# Editing an antibody Fv against an Hpt domain-containing protein

The target is an Hpt domain-containing protein from Desulfosediminicola.

Target sequence: MSTVTVFVDIDLKELIPLFLNGRREDIAALKKALSEENYEELKNLGHSLKGVGGGYGFHFISDIGDKIEKSAKNTDAAHIQSLIDEIETSLDNLEIIYED

Starting Fv, with each chain numbered sequentially: VH: DVQLQESGPSLVKPSQTLSLTCSVTGDSITRKEWSWIRKFPGNRLEYMGYVYNPDNIYYNPSLKSRISITRDTSKNQYYLDLNSVTTEDTATYYCANRFPRYWGQGTLVTVSA VL: DIVLTQSPATLSVTPGNSVSLSCRASQSISLFLHWYQQKSHESPRLLIKAASTLLSGIPSRFSGSGSGTDFTLSINSVETEDFGMYFCQQLKSDPFTFGGGTKLEIK

Predicted starting complex, target first:
Amino acid sequence: MSTVTVFVDIDLKELIPLFLNGRREDIAALKKALSEENYEELKNLGHSLKGVGGGYGFHFISDIGDKIEKSAKNTDAAHIQSLIDEIETSLDNLEIIYED
Amino acid sequence: DVQLQESGPSLVKPSQTLSLTCSVTGDSITRKEWSWIRKFPGNRLEYMGYVYNPDNIYYNPSLKSRISITRDTSKNQYYLDLNSVTTEDTATYYCANRFPRYWGQGTLVTVSA
Amino acid sequence: DIVLTQSPATLSVTPGNSVSLSCRASQSISLFLHWYQQKSHESPRLLIKAASTLLSGIPSRFSGSGSGTDFTLSINSVETEDFGMYFCQQLKSDPFTFGGGTKLEIK
């Protein structure tokens, strides 16, 4: 089990619980879209994750979002499943360090 | 303490490229996302975009392909290039961190023939 | 883009009186809102983060409230150094748009 360490601007601290809850909703949407073989939706969700993660210092979310978007274009369900697992596990093992 | 300072021309002709530099002291630019924000005459603020690293850059869609934000980690600087300017690009340009708390002093750039 | 509408555009007040400034979002932004002050010839200064959290060093006469779409910045007993522009900014989604501002001026 590996810890994912994220450095976050301290001015965002009060927003982080809300931000993380939004990412859990995104994971649920990804799981649903994959179960329905809805690759267009998977592509859109990946693109959205790619755009939102970096804004709050969660660059690993942006990286995984990019990979999901690309894998959806190739209809690679197994890879998409592993990426969903990776983001969910990473959020479960998150350590946040706030920086001024 | 983080400090930012804009530098560059105060006058640019229409159709040219507006190029600005932000010099950052008190922290490494690799530790934060760095943005450009401009204030038009009439006090409207526009978030132009940010850079974290070459793979993590955001540009406001209103600026589309006219904008480029880059960085040089060896100089601890980041840059704005805005292509094909018109008089509507006349504004005070600020460098700032992503959210932002830290702002440069701002530099007025006038676009005029 | 999420549009932030600030009202009034200009607010005239005698020092010592209290004021409230409004920021309304075109869609829910939860608590993802900052307030800034910009005095003449200065850079913007962050006053309040996350709708209601006052930054260290900002006078306690400033406070923020609201969530979702309706937000308020309040200044109790306005002082002469408070005159200037006030902006809200949403941090829900890129681009992190600003409101059009409220000018606080002496009556």

Every structure here, and every verdict on whether an edit helps, harms or spares binding, is computed rather than measured.

## Round 1: heavy Y52→R

Problem: Heavy Y52, in CDR-H2, rests against target H59. What happens when arginine replaces its ring?

Solution: Predicted binding is about the same, so the starting design remains the parent sequence. The arginine only grazes target G57 and H59, which suggests that the ring's packing contributes little.

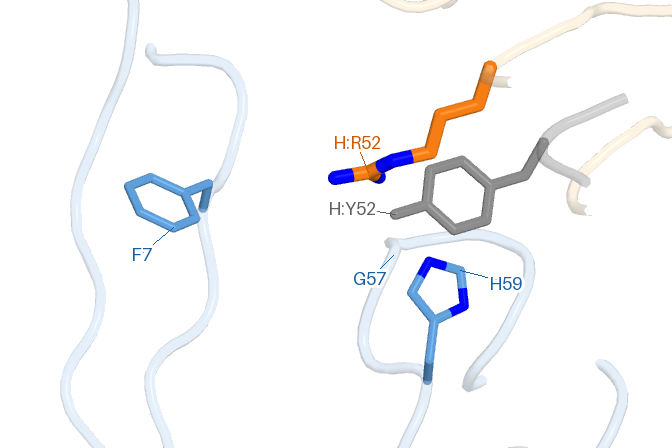
Heavy Y52→R with target F7, G57 and H59; the old side chain is gray, the new one orange and the target residues blue. Dashes in these pictures mark polar contacts in a single prediction; the description keeps to bonds found in a majority of the models.

## Round 2: light L55→F

Problem: Light L55, in CDR-L2, just brushes target D11. Does a larger, aromatic side chain make a difference?

Solution: The modelled interface improves, and the edit joins the parent sequence. Light F55 still only brushes D11, so its own contacts do not explain the gain. The effect may be indirect: heavy F99 now lies against target Y56, while heavy Y102 loses a hydrogen bond to target D100.

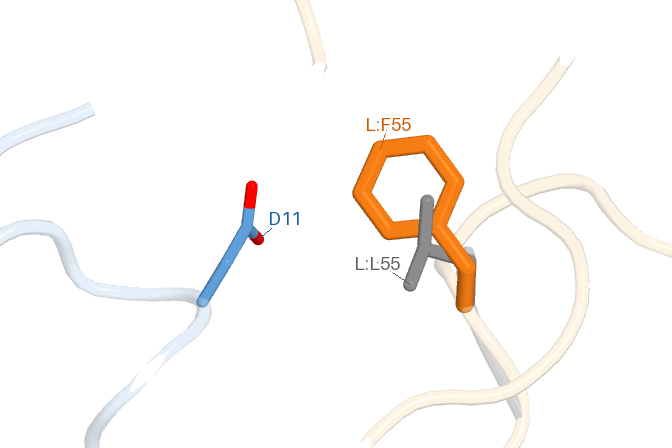
Light L55→F with target D11.

## Round 3: heavy N56→Y

Problem: Heavy N56, in CDR-H2, hydrogen-bonds to target H59. How does tyrosine fare in its place?

Solution: It underperforms in silico and is dropped. The tyrosine leans on target H59 and D63 and hydrogen-bonds to the latter, and light K49 gains a salt bridge to target E14. However, heavy R98 loses its hydrogen bond to the backbone of target G55, which may outweigh those additions.

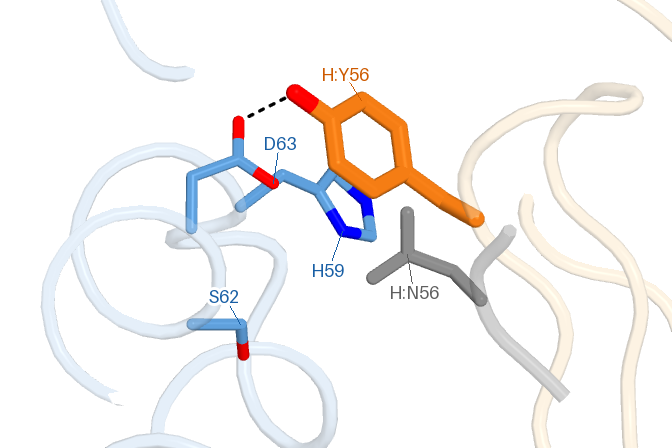
Heavy N56→Y with target H59, S62 and D63.

## Round 4: heavy K32→G

Problem: Heavy K32, in CDR-H1, hydrogen-bonds to the backbone of target D100. What follows from removing its side chain?

Solution: Predicted binding is weaker, and the lysine stays. Glycine makes no lasting contact, and the bond from heavy R98 to target G55 disappears again. Light S93, D94 and F96 gain contacts with target V52, G51 and G55 respectively. The lost bonds, or a floppier loop, probably cost more than these return.

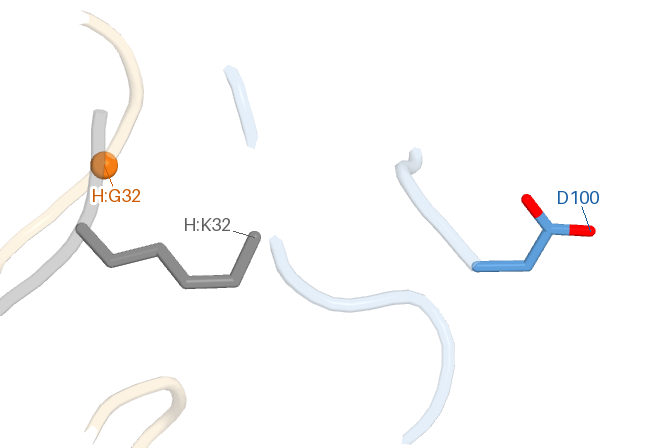
Heavy K32→G with target D100.

## Round 5: heavy R98→N + light D94→S

Problem: Heavy R98, in CDR-H3, lies against target G55 and hydrogen-bonds to its backbone. Light D94, in CDR-L3, skims target G51 and G55. What comes of making both smaller and neutral?

Solution: The pair outperforms the parent sequence in silico by a wide margin, and both edits are carried forward. Heavy N98 keeps the bond to G55, and light S94 settles against G51. Heavy Y50 trades a hydrogen bond to target G54 for packing against G54 and G55, light F96 closes onto G55, and heavy F99 leaves target D9.

Glycines leave a helix backbone exposed, and small neutral residues plausibly let the neighbouring rings approach it without burying a charge. Neither edit can be credited alone.

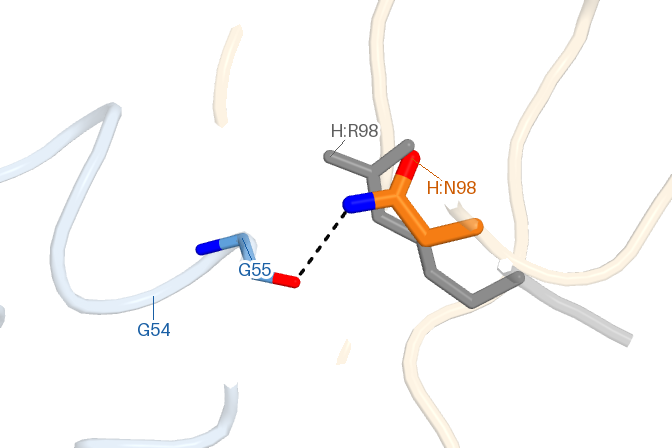
Heavy R98→N with target G54 and G55.

## Round 6: heavy K32→V + light A50→P

Problem: Heavy K32 now only grazes target D100, while light A50, in CDR-L2, sits against target L15. How do valine and proline compare?

Solution: The modelled interface deteriorates sharply, and neither is kept. The proline still meets L15, but the valine has no stable contact. Heavy Y50 loses both its hydrogen bond and its packing at target G55, although heavy E33, Y52 and I57 gain contacts. Disturbing the fit over G55 is a likely cause, and either edit could be responsible.

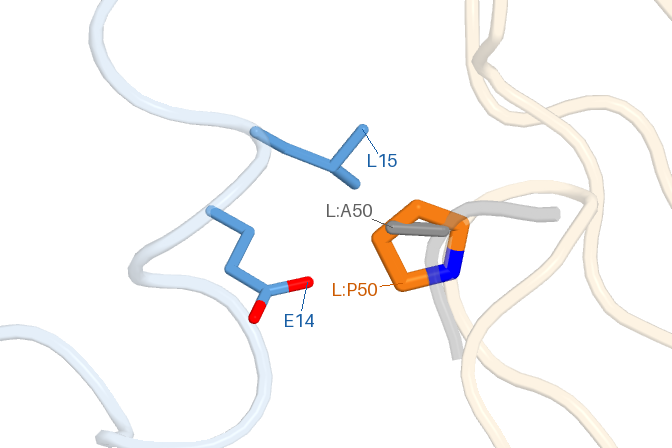
Light A50→P with target E14 and L15.

## Round 7: light L31→Q

Problem: Light L31, in CDR-L1, makes a hydrophobic contact with target L18. What does a polar glutamine do here?

Solution: Predicted binding holds about level, and the parent sequence stands. Glutamine makes only glancing contact with target L15 and L18, so the leucine pairing appears dispensable.

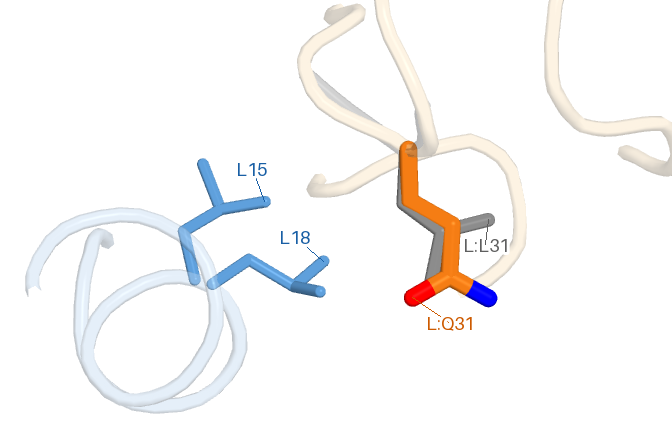
Light L31→Q with target L15 and L18.

## Round 8: heavy R31→P + light F32→A

Problem: Heavy R31, in CDR-H1, forms a salt bridge with target E99. Light F32, in CDR-L1, nestles among target L15, L18, F19 and Y56. What is the effect of replacing both?

Solution: The variant underperforms in silico and is set aside. Proline loses the salt bridge, and alanine scarcely reaches L15, L18 and Y56. Nearby contacts rearrange, with light S30 and L91 meeting the two leucines, and heavy Y50 loses its bond to target G55. Alanine is probably too small for this hydrophobic patch, though the proline may share the blame.

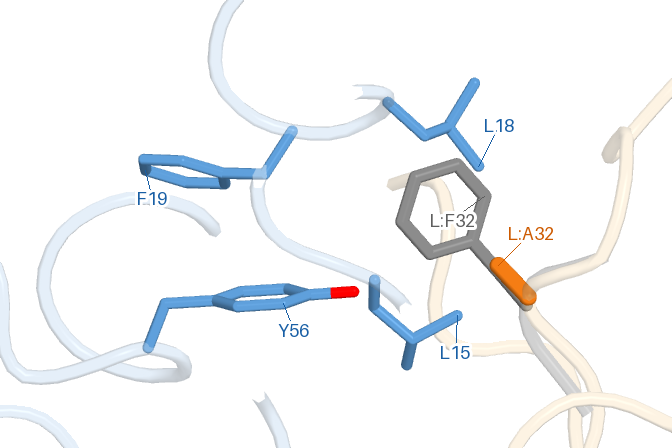
Light F32→A with target L15, L18, F19 and Y56.

## Round 9: heavy E33→L + light S30→G

Problem: Heavy E33, in CDR-H1, hydrogen-bonds to target H59, and light S30, in CDR-L1, lightly touches target L18. Where do leucine and glycine leave the design?

Solution: They leave it with weaker predicted binding, so both are discarded. Leucine lies against H59, glycine makes no steady contact, and light K49 gains a salt bridge to target E14. A polar residue may suit the histidine's surroundings better, or the glycine may loosen its loop.

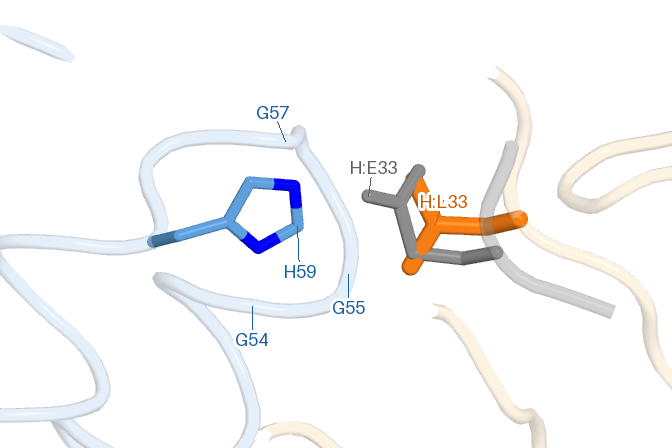
Heavy E33→L with target G54, G55, G57 and H59.

## Round 10: light F96→G

Problem: Light F96, in CDR-L3, covers target V52 and G55. What happens with glycine instead?

Solution: Predicted binding is far weaker, and the phenylalanine is retained. Glycine has no persistent contact with the target, and nothing else compensates. A flat ring likely suits this spot because it can lie close to G55 while reaching the hydrophobic V52.

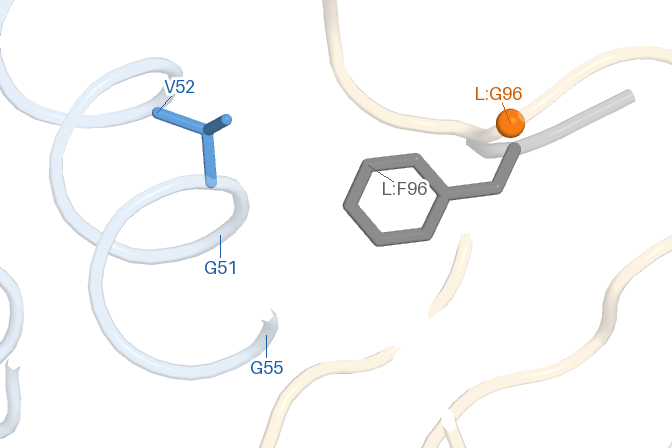
Light F96→G with target G51, V52 and G55.

## Round 11: heavy E33→Y + light S94→E

Problem: Heavy E33 hydrogen-bonds to target H59, and light S94 sits against target G51. How does the interface respond to larger residues at both positions?

Solution: The modelled interface deteriorates greatly, and the pair is rejected. The tyrosine contacts target G54, G57 and H59, hydrogen-bonding to H59 and the G54 backbone. The glutamate merely skims G51 and G55, light F96 comes off G55, and heavy R31 loses its salt bridge. Bulk or charge near the glycines may spoil the close fit, however well connected the tyrosine looks.

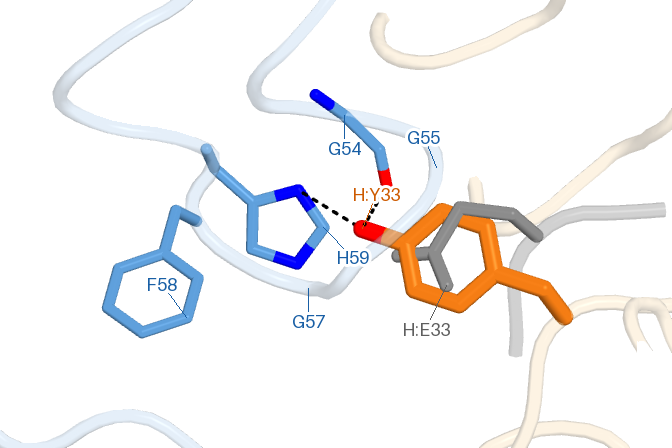
Heavy E33→Y with target G54, G55, G57, F58 and H59.

## Round 12: light F96→H

Problem: Light F96 lies over target V52 and G55. What does the smaller, polar ring of histidine do there?

Solution: It underperforms badly in silico and is not adopted. Histidine only brushes target G54 and G55. Heavy Y50 and N98 both lose their bonds to the G55 backbone, while heavy E33 gains one. A ring alone seems insufficient; size and hydrophobicity probably matter too.

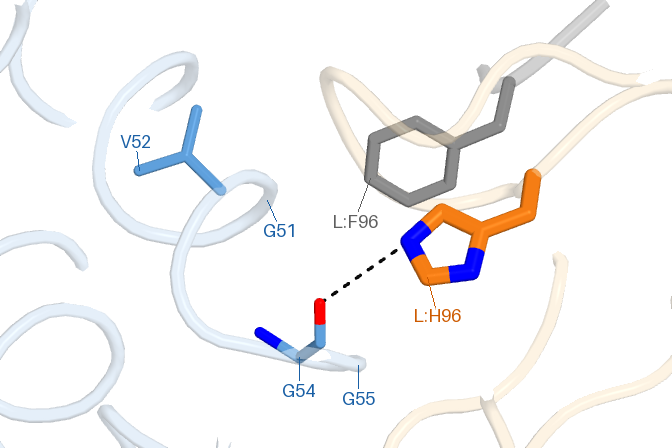
Light F96→H with target G51, V52, G54 and G55.

## Round 13: heavy Y102→V + light F96→L

Problem: Heavy Y102, in CDR-H3, hardly reaches target D100, and light F96 rests on target V52 and G55. What if both rings become aliphatic side chains?

Solution: Predicted binding is much weaker, leaving the parent sequence in place. Neither new residue holds a contact, although light A50 reaches target E14 and light S94 bonds to the backbone of target G51. The valine's share is unknown, but rounds 10 and 12 make the loss of light F96 the likelier cause.

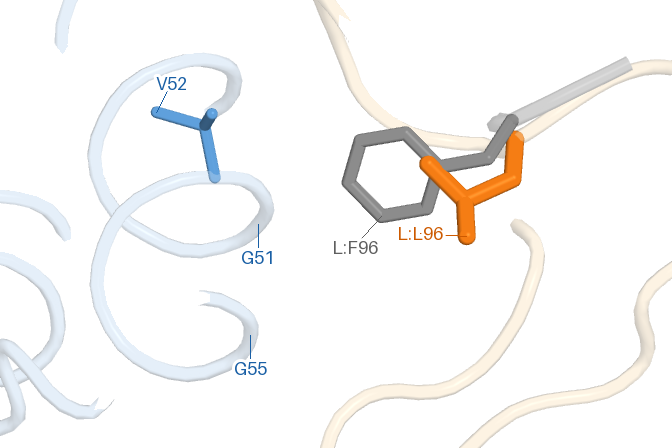
Light F96→L with target G51, V52 and G55.

## Round 14: heavy Y52→R

Problem: Heavy Y52 still leans on target H59. How does arginine fare in the present parent sequence?

Solution: The two perform about equally in silico, and the tyrosine stays. This time arginine does lie against H59, while heavy E33 loses its hydrogen bond to that histidine at little apparent cost.

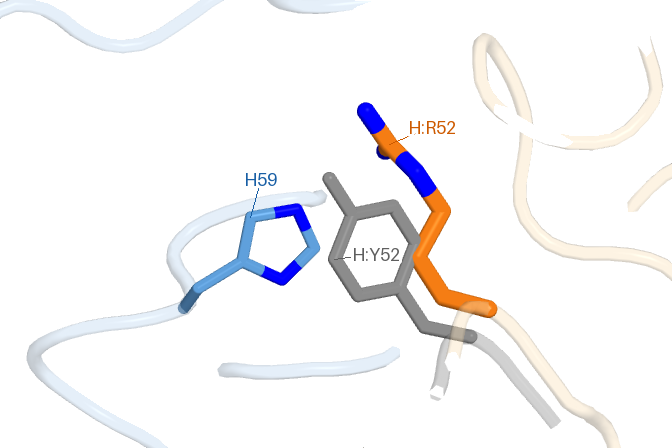
Heavy Y52→R with target H59.

## Round 15: heavy I57→Y

Problem: Heavy I57, in CDR-H2, has only marginal contact with target K50. Does tyrosine change anything?

Solution: The modelled interface is no better or worse, and the edit is left out. Tyrosine's contact with K50 is just as marginal, suggesting that this side chain lies outside the main interface.

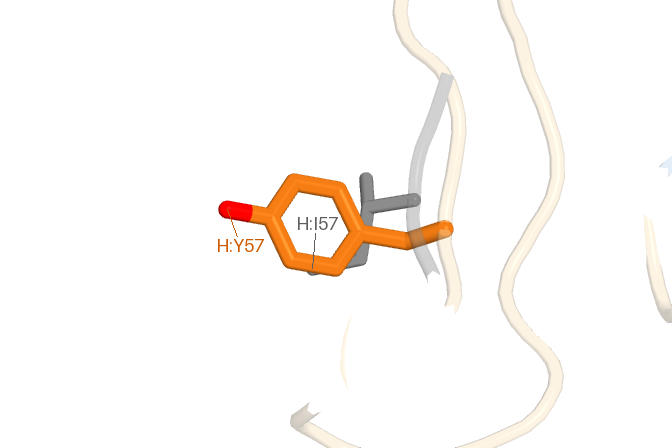
Close-up of heavy I57→Y.

## Round 16: heavy Y52→K

Problem: The ring of heavy Y52 sits against target H59. What results from lysine in that position?

Solution: Predicted binding is essentially unchanged, and the parent sequence is retained. Lysine finds no stable partner, and the bond between heavy E33 and H59 is lost again. Neither contact with the histidine seems essential.

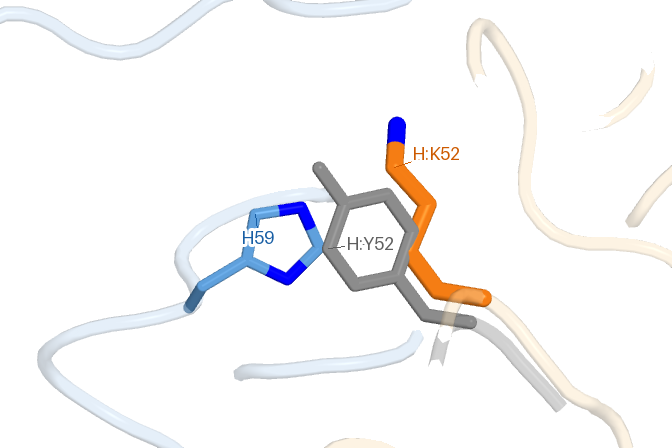
Heavy Y52→K with target H59.

## Round 17: light K92→F

Problem: Light K92, in CDR-L3, grazes target V52. What comes of exchanging its charge for a hydrophobic ring?

Solution: The variant roughly matches the parent sequence in silico and is not carried forward. Phenylalanine also only grazes V52, probably because it is poorly placed to bury itself there.

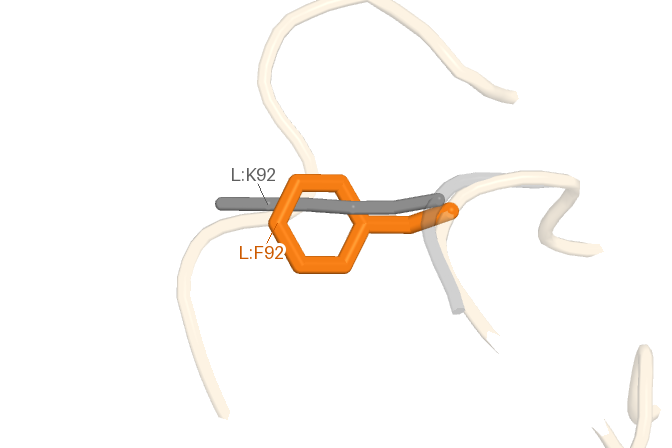
Close-up of light K92→F.

## The final design and what the target wants

The best design is the one from round 5, carrying light L55→F + heavy R98→N + light D94→S. Its predicted binding is far stronger than that of the starting Fv, and its interface is modelled with confidence.

Final sequence: VH: DVQLQESGPSLVKPSQTLSLTCSVTGDSITRKEWSWIRKFPGNRLEYMGYVYNPDNIYYNPSLKSRISITRDTSKNQYYLDLNSVTTEDTATYYCANNFPRYWGQGTLVTVSA VL: DIVLTQSPATLSVTPGNSVSLSCRASQSISLFLHWYQQKSHESPRLLIKAASTLFSGIPSRFSGSGSGTDFTLSINSVETEDFGMYFCQQLKSSPFTFGGGTKLEIK

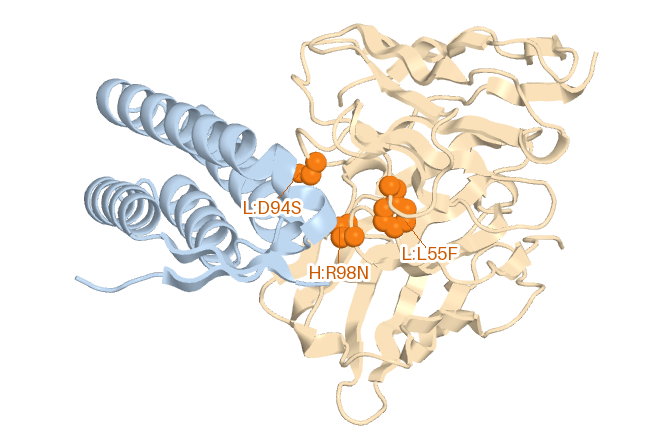
The whole final complex, with the target pale blue, the binder pale orange and the side chains that differ from the start as orange spheres.

Above all, the predictions favor a close fit over target G51, V52, G54 and G55. The rings of light F96 and heavy Y50 cover this stretch, and heavy Y50 and N98 hydrogen-bond to its backbone. Small neutral residues at heavy 98 and light 94 are favored as a pair.

Beside it, light F32 and heavy F99 supply aromatic side chains for the hydrophobic patch of target L12, L15, L18, F19 and Y56. Positive residues meet the acidic ones: heavy R101 and light K49 pair with target D11, and heavy R31 with target E99, though none is tested alone. The predictions also prefer phenylalanine to leucine at light 55, asparagine to tyrosine at heavy 56, and lysine to glycine at heavy 32. Heavy 52 and 57 and light 31 and 92 tolerate the substitutions tried.

The models argue most clearly against replacing light F96. With less certainty, since the edits come in pairs, they disfavor shrinking light F32, leucine or tyrosine at heavy 33, an acid at light 94, and proline at heavy 31 or light 50. New contacts elsewhere repeatedly fail to rescue predicted binding when the hold on target G55 loosens.